A nanobody against bifunctional protein PaaZ

The target is PaaZ from Eubacteriales, possibly a single domain of it: MVKSASRTITEADIVNFSALTWDHNPLHTNEEFAKTTPHGERIAHGALTFAYSVGLMNMLRRGEGTVIAYAGINVKYTAPVHPGDTIHCVCTVTDKKETKKADRGLIFQKVDVVNQNGVTVVEEECTLMVRRMPAQ

The starting binder is a 115-residue nanobody: EVQLVESGGGLVQAGESLRLSCAASGSTDGIDLMGWYRQPPGKQREGVAAIYLNGYKVYAESVKGRFAISKANAKNTVYLQMNSLRPEDTAVYYCKVRRRHRFYWGQGTQVTVSS

A model of the two together, with the target as the first chain:
Amino acid sequence: MVKSASRTITEADIVNFSALTWDHNPLHTNEEFAKTTPHGERIAHGALTFAYSVGLMNMLRRGEGTVIAYAGINVKYTAPVHPGDTIHCVCTVTDKKETKKADRGLIFQKVDVVNQNGVTVVEEECTLMVRRMPAQ
Amino acid sequence: EVQLVESGGGLVQAGESLRLSCAASGSTDGIDLMGWYRQPPGKQREGVAAIYLNGYKVYAESVKGRFAISKANAKNTVYLQMNSLRPEDTAVYYCKVRRRHRFYWGQGTQVTVSS
């Protein structure tokens, strides 16, 4: 089990993600509208939180073997994220498998994205293809 | 400095029920959401439901399966419930909270309904 660095999600992150992705749902963009919802203010896109977890995980893997690709990911959004919330990732490797190519393998991970209150806001099941170092 | 209070509202008929509640009290450390709202007769305000601190939830959409929400015993409270009610679930209500990133409120309740 390994933990990433933390990152605070800001209003700016939400604005920029909306602009980048064209997801302009009023829940993320219109404060007057968002105030009338039970959330009480704008909230982050689920996808924003997921995308940011990928960055946090990547920082955690610095200096290790190279990730070739994400072979697959399942994502569940389990609680909303508000401006000012701080997240980090908790990662557990659940399996490893050889492939037919000796220069790469598969790693299976469970990743929980957790906020400042210890609440999991995203659950991920990731499969990574990684490059292997030759035997010494 | 939080406070809140609310309680069980009043009157009723139409398809009846009620419940509400709220509580909270002084400063009540990080809270992190809770819920309700409402207001009608002159209108605006609104919301209606919420929860989190991982009982997630939310609602509105004119109170989906006819309310519910809830929360924990011996905690900061909440509740709501309500059920089939109607004449457009009359209003006042309130509660709210959040805490560290603000909100608060309280000093609502009423309800009514009739028909």

The site is mostly loops. Initially, the binder's framework meets target Thr36 to Pro38, and CDR2 covers target Pro38, His39, Thr78 to Pro80, His82 and Val119. CDR3 reaches target residues including Glu41 and Asp85, while CDR1 hydrogen-bonds to target Asn117. Numbering is sequential along each chain and follows no antibody scheme. All structures and binding outcomes here are computed predictions, not measurements.

Round 1. Swap in p.Leu53Gln and p.Arg98Leu and the nanobody ends up a stronger predicted binder. In CDR2, position 53 trades a faint contact with target Val119 for one with Lys76. In CDR3, Arg98 forms salt bridges with target Glu41 and Asp85 and rests against His82, whereas Leu98 has no lasting partner. The pose shifts: binder Tyr52 gains packing with target Thr78 and Ala79 but loses it with His39, and binder Asn54 settles against Thr78. This new fit may outweigh the lost salt bridges, though neither substitution can be credited alone. Both carry forward as the current lead.

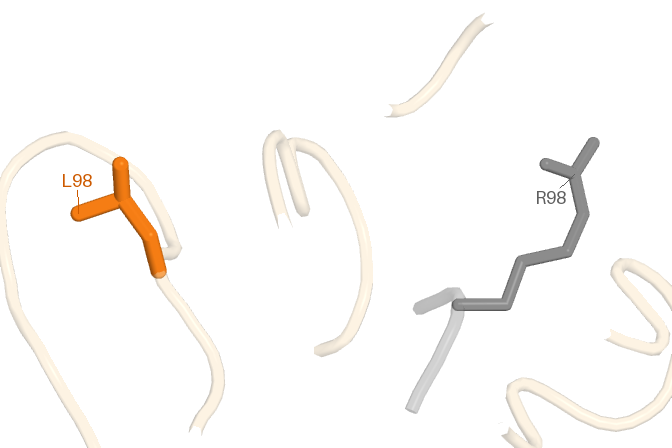
Binder p.Arg98Leu, with the old binder laid onto the new pose; old side chains are gray, new ones orange and target residues blue, though none is near enough to draw here. Only one of the repeated predictions is pictured each time, with dashes for its possible hydrogen bonds; a bond that most other predictions lack is treated as absent in the text.

Round 2. With p.Tyr52Trp and p.Tyr56Val, the prediction is a far poorer binder than the current lead. In the lead's CDR2, Tyr52 hydrogen-bonds to target His39 and lies along Thr78 to Pro80, while Tyr56 covers target Ala79, Pro80 and Val119. The variant cannot be placed reliably, so its contacts are unknown. Tryptophan may be too bulky, or valine too short.

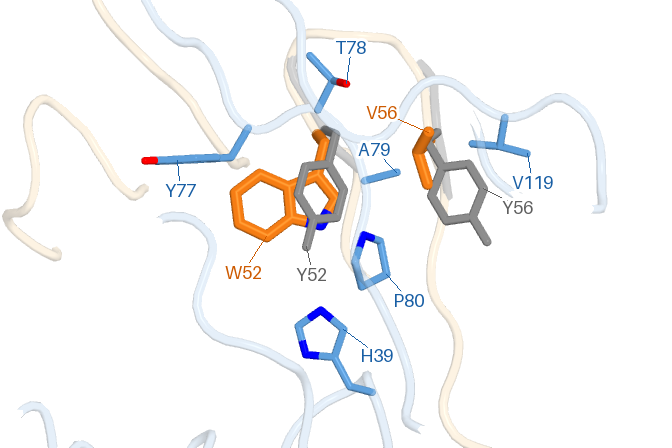
Binder p.Tyr52Trp and p.Tyr56Val overlaid on the lead's pose, near target His39, Pro80 and Val119.

Round 3. The binder bearing p.Tyr56His is predicted to engage the target far less tightly than the current lead does. No dependable pose emerges. Histidine's smaller, more polar ring probably cannot replace tyrosine on the nonpolar patch of target Ala79, Pro80 and Val119.

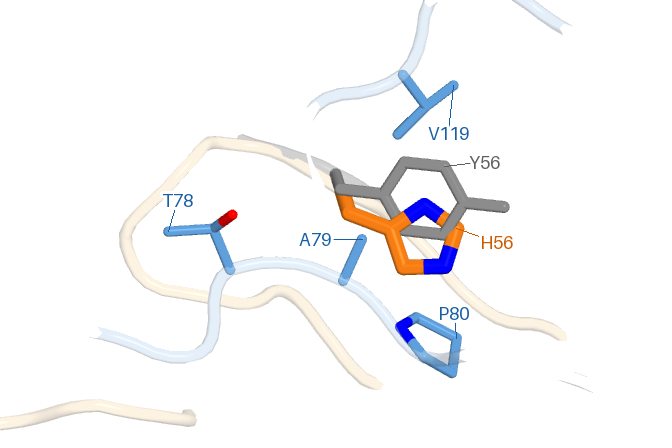
Binder p.Tyr56His overlaid on the lead's pose, near target Ala79, Pro80 and Val119.

Round 4. Swap in p.Tyr52Phe and predicted binding ends up much weaker. Phenylalanine keeps the ring that lies along target Thr78 to Pro80, yet the binder's placement becomes uncertain. Only the hydroxyl is removed, which suggests that the hydrogen bond to target His39 anchors the interface.

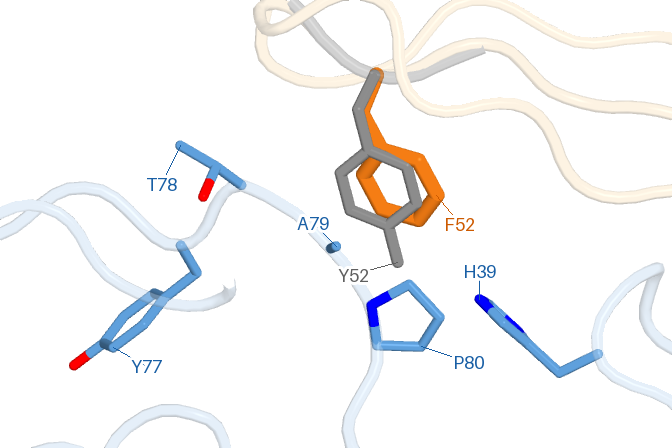
Binder p.Tyr52Phe overlaid on the lead's pose, near target His39 and Tyr77 to Pro80.

Round 5. With p.Gln53Ile and p.Phe103Met, the prediction is a better binder than the current lead. Position 53 goes from grazing target Lys76 to grazing Tyr77 and Thr78. CDR3 position 103 has no persistent contact before or after, and binder Asn54 loses a hydrogen bond to the backbone of target Thr78. These contacts do not explain the gain. Both substitutions are kept.

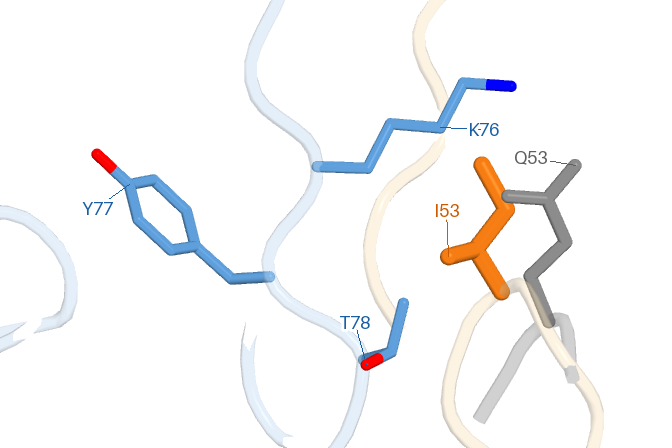
Binder p.Gln53Ile beside target Lys76, Tyr77 and Thr78.

Round 6. The binder bearing p.Leu33Ile and p.Leu98Arg is expected to hold the target far less tightly than the current lead does. Neither Leu33 in CDR1 nor Leu98 in CDR3 steadily touches the target, and the variant has no trustworthy pose, so contacts offer no explanation. The restored arginine may suit the shifted pose poorly, or isoleucine may disturb the binder's own packing.

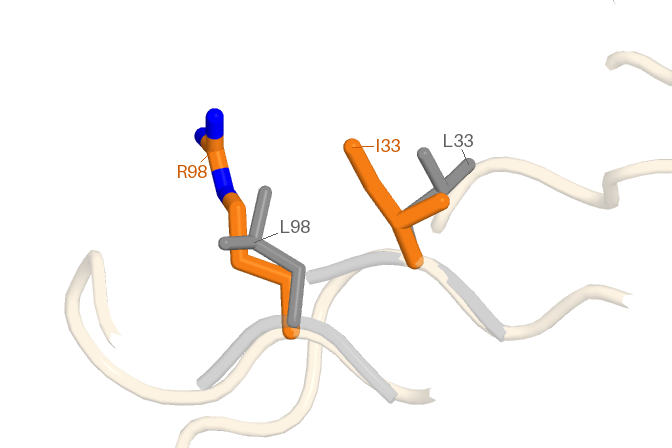
Binder p.Leu33Ile and p.Leu98Arg overlaid on the lead's pose, with no target residue near enough to draw.

Round 7. Swap in p.Asn54Ser and p.Val58Met and the nanobody ends up a much weaker predicted binder. In the lead's CDR2, Asn54 touches target Thr78 and hydrogen-bonds to Glu123, while Val58 nestles against target Pro38, His39 and Pro80. The variant's position is unresolved. Serine may fall short of Glu123, or methionine may crowd a space that fits valine.

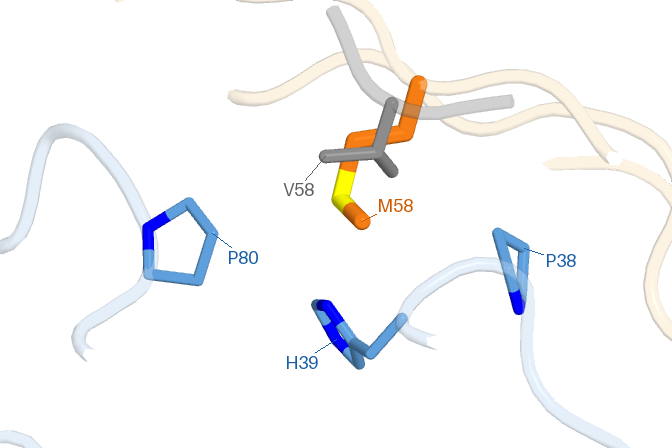
Binder p.Val58Met beside target Pro38, His39 and Pro80.

Round 8. With p.Ile53Leu and p.Tyr56Ile, the computed result is a far poorer binder than the current lead. No reliable complex emerges. Binder Ile53 only brushes target Tyr77 and Thr78, so the likelier cause, given round 3, is losing the broad ring over target Ala79, Pro80 and Val119.

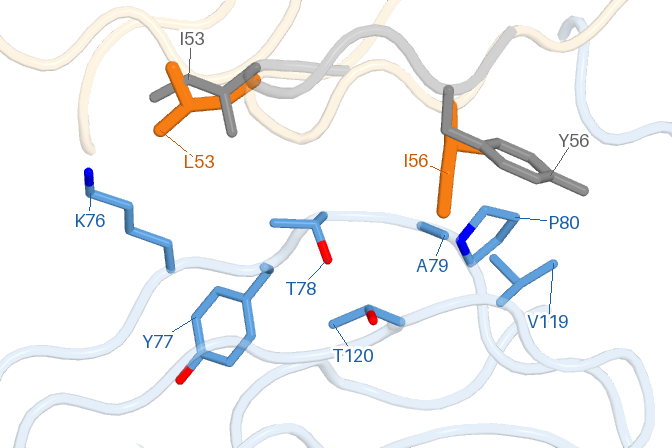
Binder p.Ile53Leu and p.Tyr56Ile overlaid on the lead's pose, near target Lys76 to Pro80 and Val119.

Round 9. The binder bearing p.Tyr52Lys and p.Tyr56Phe is predicted to engage the target much less tightly than the current lead does. Its pose is uncertain. Lysine puts a flexible, charged chain in place of the ring along target Thr78 to Pro80, and phenylalanine removes the other tyrosine's hydroxyl. Either could contribute.

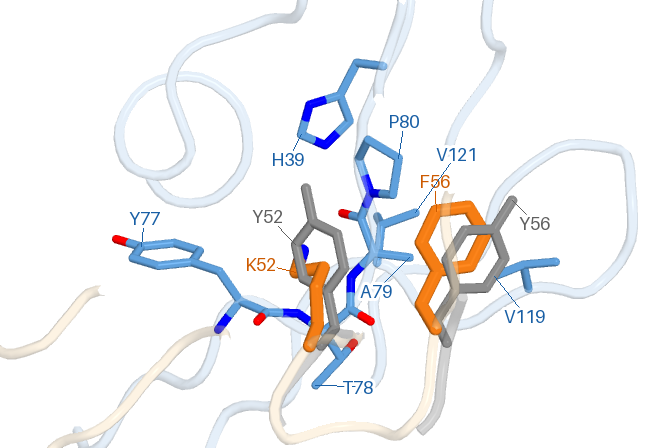
Binder p.Tyr52Lys and p.Tyr56Phe overlaid on the lead's pose, near target His39, Pro80 and Val119.

Round 10. Swap in p.Ala50Leu and p.Tyr52Asp and modelled binding ends up far weaker. The lead's Ala50, in CDR2, sits against target Pro38, but the variant finds no convincing placement. Leucine adds bulk there, while aspartate is probably too short and too polar to reproduce tyrosine's packing and its bond to target His39.

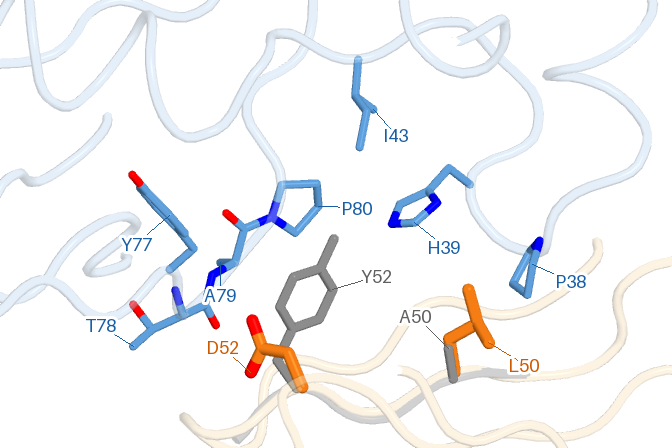
Binder p.Ala50Leu and p.Tyr52Asp overlaid on the lead's pose, near target Pro38, His39 and Pro80.

Round 11. With p.Tyr56Phe and p.Tyr59Met, the prediction is a much poorer binder than the current lead. The lead's Tyr59, in CDR2, only skims target Pro38. Phenylalanine at 56 could in principle still cover target Ala79, Pro80 and Val119, yet no dependable pose results. The Tyr56 hydroxyl may matter, but its loss cannot be separated from the change at 59.

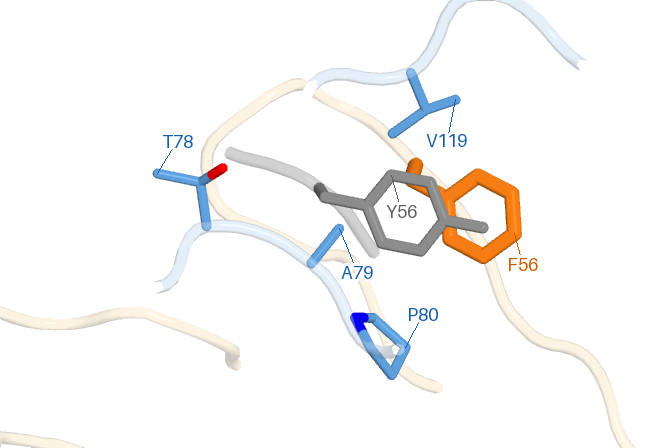
Binder p.Tyr56Phe beside target Thr78 to Pro80 and Val119.

Round 12. The binder bearing p.Ala50Leu and p.Ile53Phe is predicted to engage the target about as tightly as the current lead does. Leu50 rests on target Pro38 as alanine does, and Phe53 leans on target Lys76 instead of brushing Tyr77 and Thr78. Leucine's tolerance here points to Asp52 as the likelier problem in round 10. The lead is unchanged.

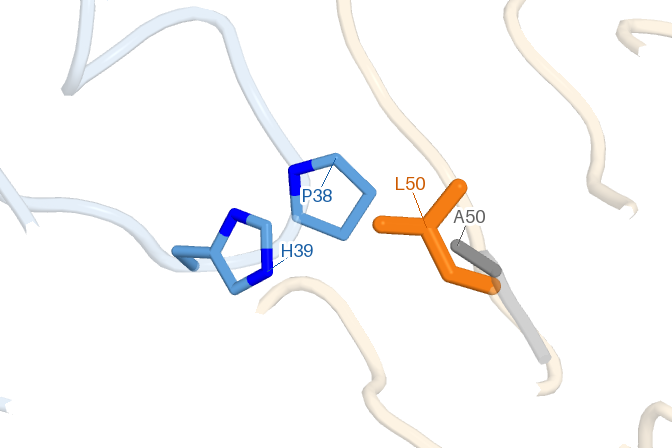
Binder p.Ala50Leu beside target Pro38 and His39.

Round 13. Swap in p.Ile53Thr and p.Tyr56Met and expected binding ends up far weaker. The variant cannot be positioned with confidence. Threonine alters only a marginal contact with target Tyr77 and Thr78, so the more plausible cause is that flexible methionine cannot match tyrosine's flat face on target Ala79, Pro80 and Val119.

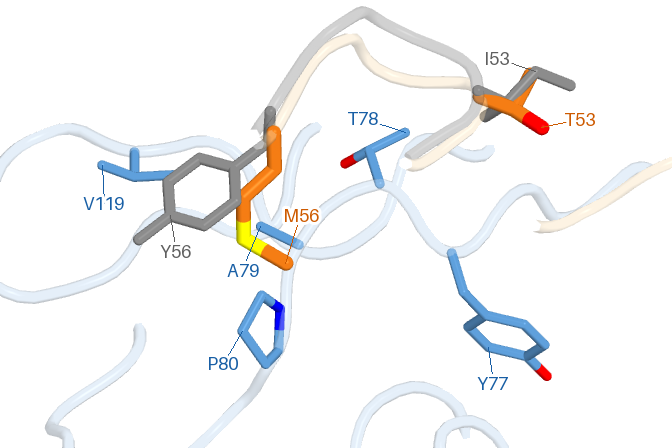
Binder p.Ile53Thr and p.Tyr56Met overlaid on the lead's pose, near target Tyr77 to Pro80 and Val119.

Round 14. With p.Asn54Lys, the prediction is a better binder than the current lead. Lysine keeps the packing against target Thr78 and replaces asparagine's hydrogen bond to Glu123, on a target strand, with a salt bridge and added packing. Its reach and positive charge probably explain the gain, and the serine of round 7 has neither. Lys54 joins the lead.

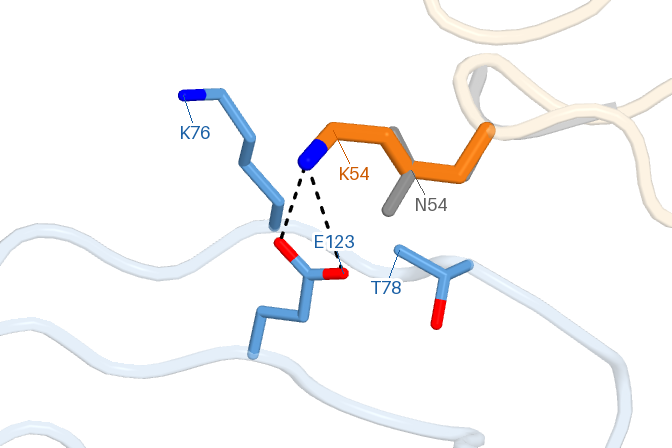
Binder p.Asn54Lys beside target Lys76, Thr78 and Glu123.

Round 15. The binder bearing p.Ala50Phe and p.Tyr52Phe is predicted to hold the target far less tightly than the current lead does. No reliable pose emerges. Losing the hydroxyl that bonds to target His39 could suffice, as round 4 suggests, so the effect of a ring against target Pro38 remains unknown.

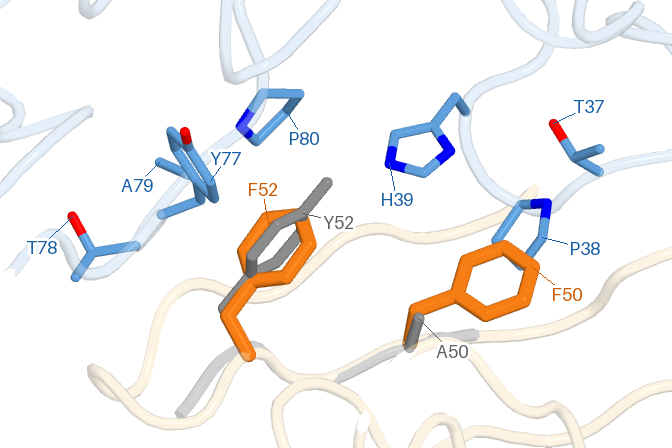
Binder p.Ala50Phe and p.Tyr52Phe overlaid on the lead's pose, near target Pro38, His39 and Pro80.

The best design comes from round 14 and differs from the start by p.Leu53Ile, p.Asn54Lys, p.Arg98Leu and p.Phe103Met. It is predicted to bind far better than the starting nanobody, with a confidently modelled interface.

Its sequence is: EVQLVESGGGLVQAGESLRLSCAASGSTDGIDLMGWYRQPPGKQREGVAAIYIKGYKVYAESVKGRFAISKANAKNTVYLQMNSLRPEDTAVYYCKVLRRHRMYWGQGTQVTVSS

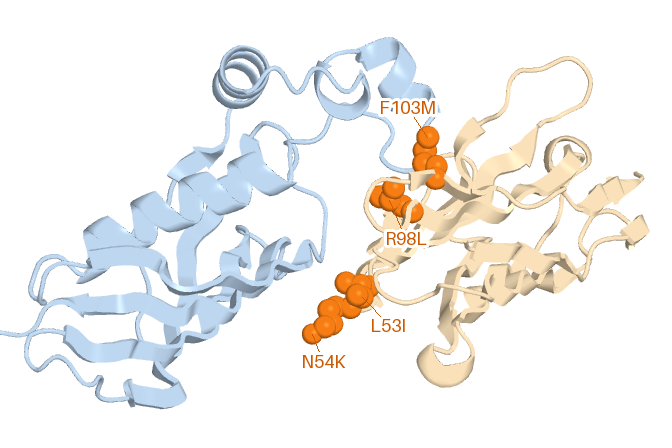
The final complex, with the target pale blue, the binder pale orange and side chains that differ from the start as orange spheres.

Against this target, the predictions favor an interface carried by CDR2 and supported by the framework, where binder Tyr37 lies against target Thr37 and Pro38, and binder Gly47 shares a backbone hydrogen bond with target Thr36. They favor tyrosine at 52, with its hydroxyl on target His39 and its ring along Thr78 to Pro80, and tyrosine at 56, over target Ala79, Pro80 and Val119. At 54 they favor a long, positive side chain, lysine, facing target Glu123.

Compact valine is the safer choice at binder position 58, as is leucine over arginine at 98, although neither position is tested alone. Positions 50 and 53 appear more permissive, accepting leucine and phenylalanine together. Above all, the predictions argue against replacing binder Tyr52 or Tyr56: every variant that does so fares far worse, even with another aromatic ring.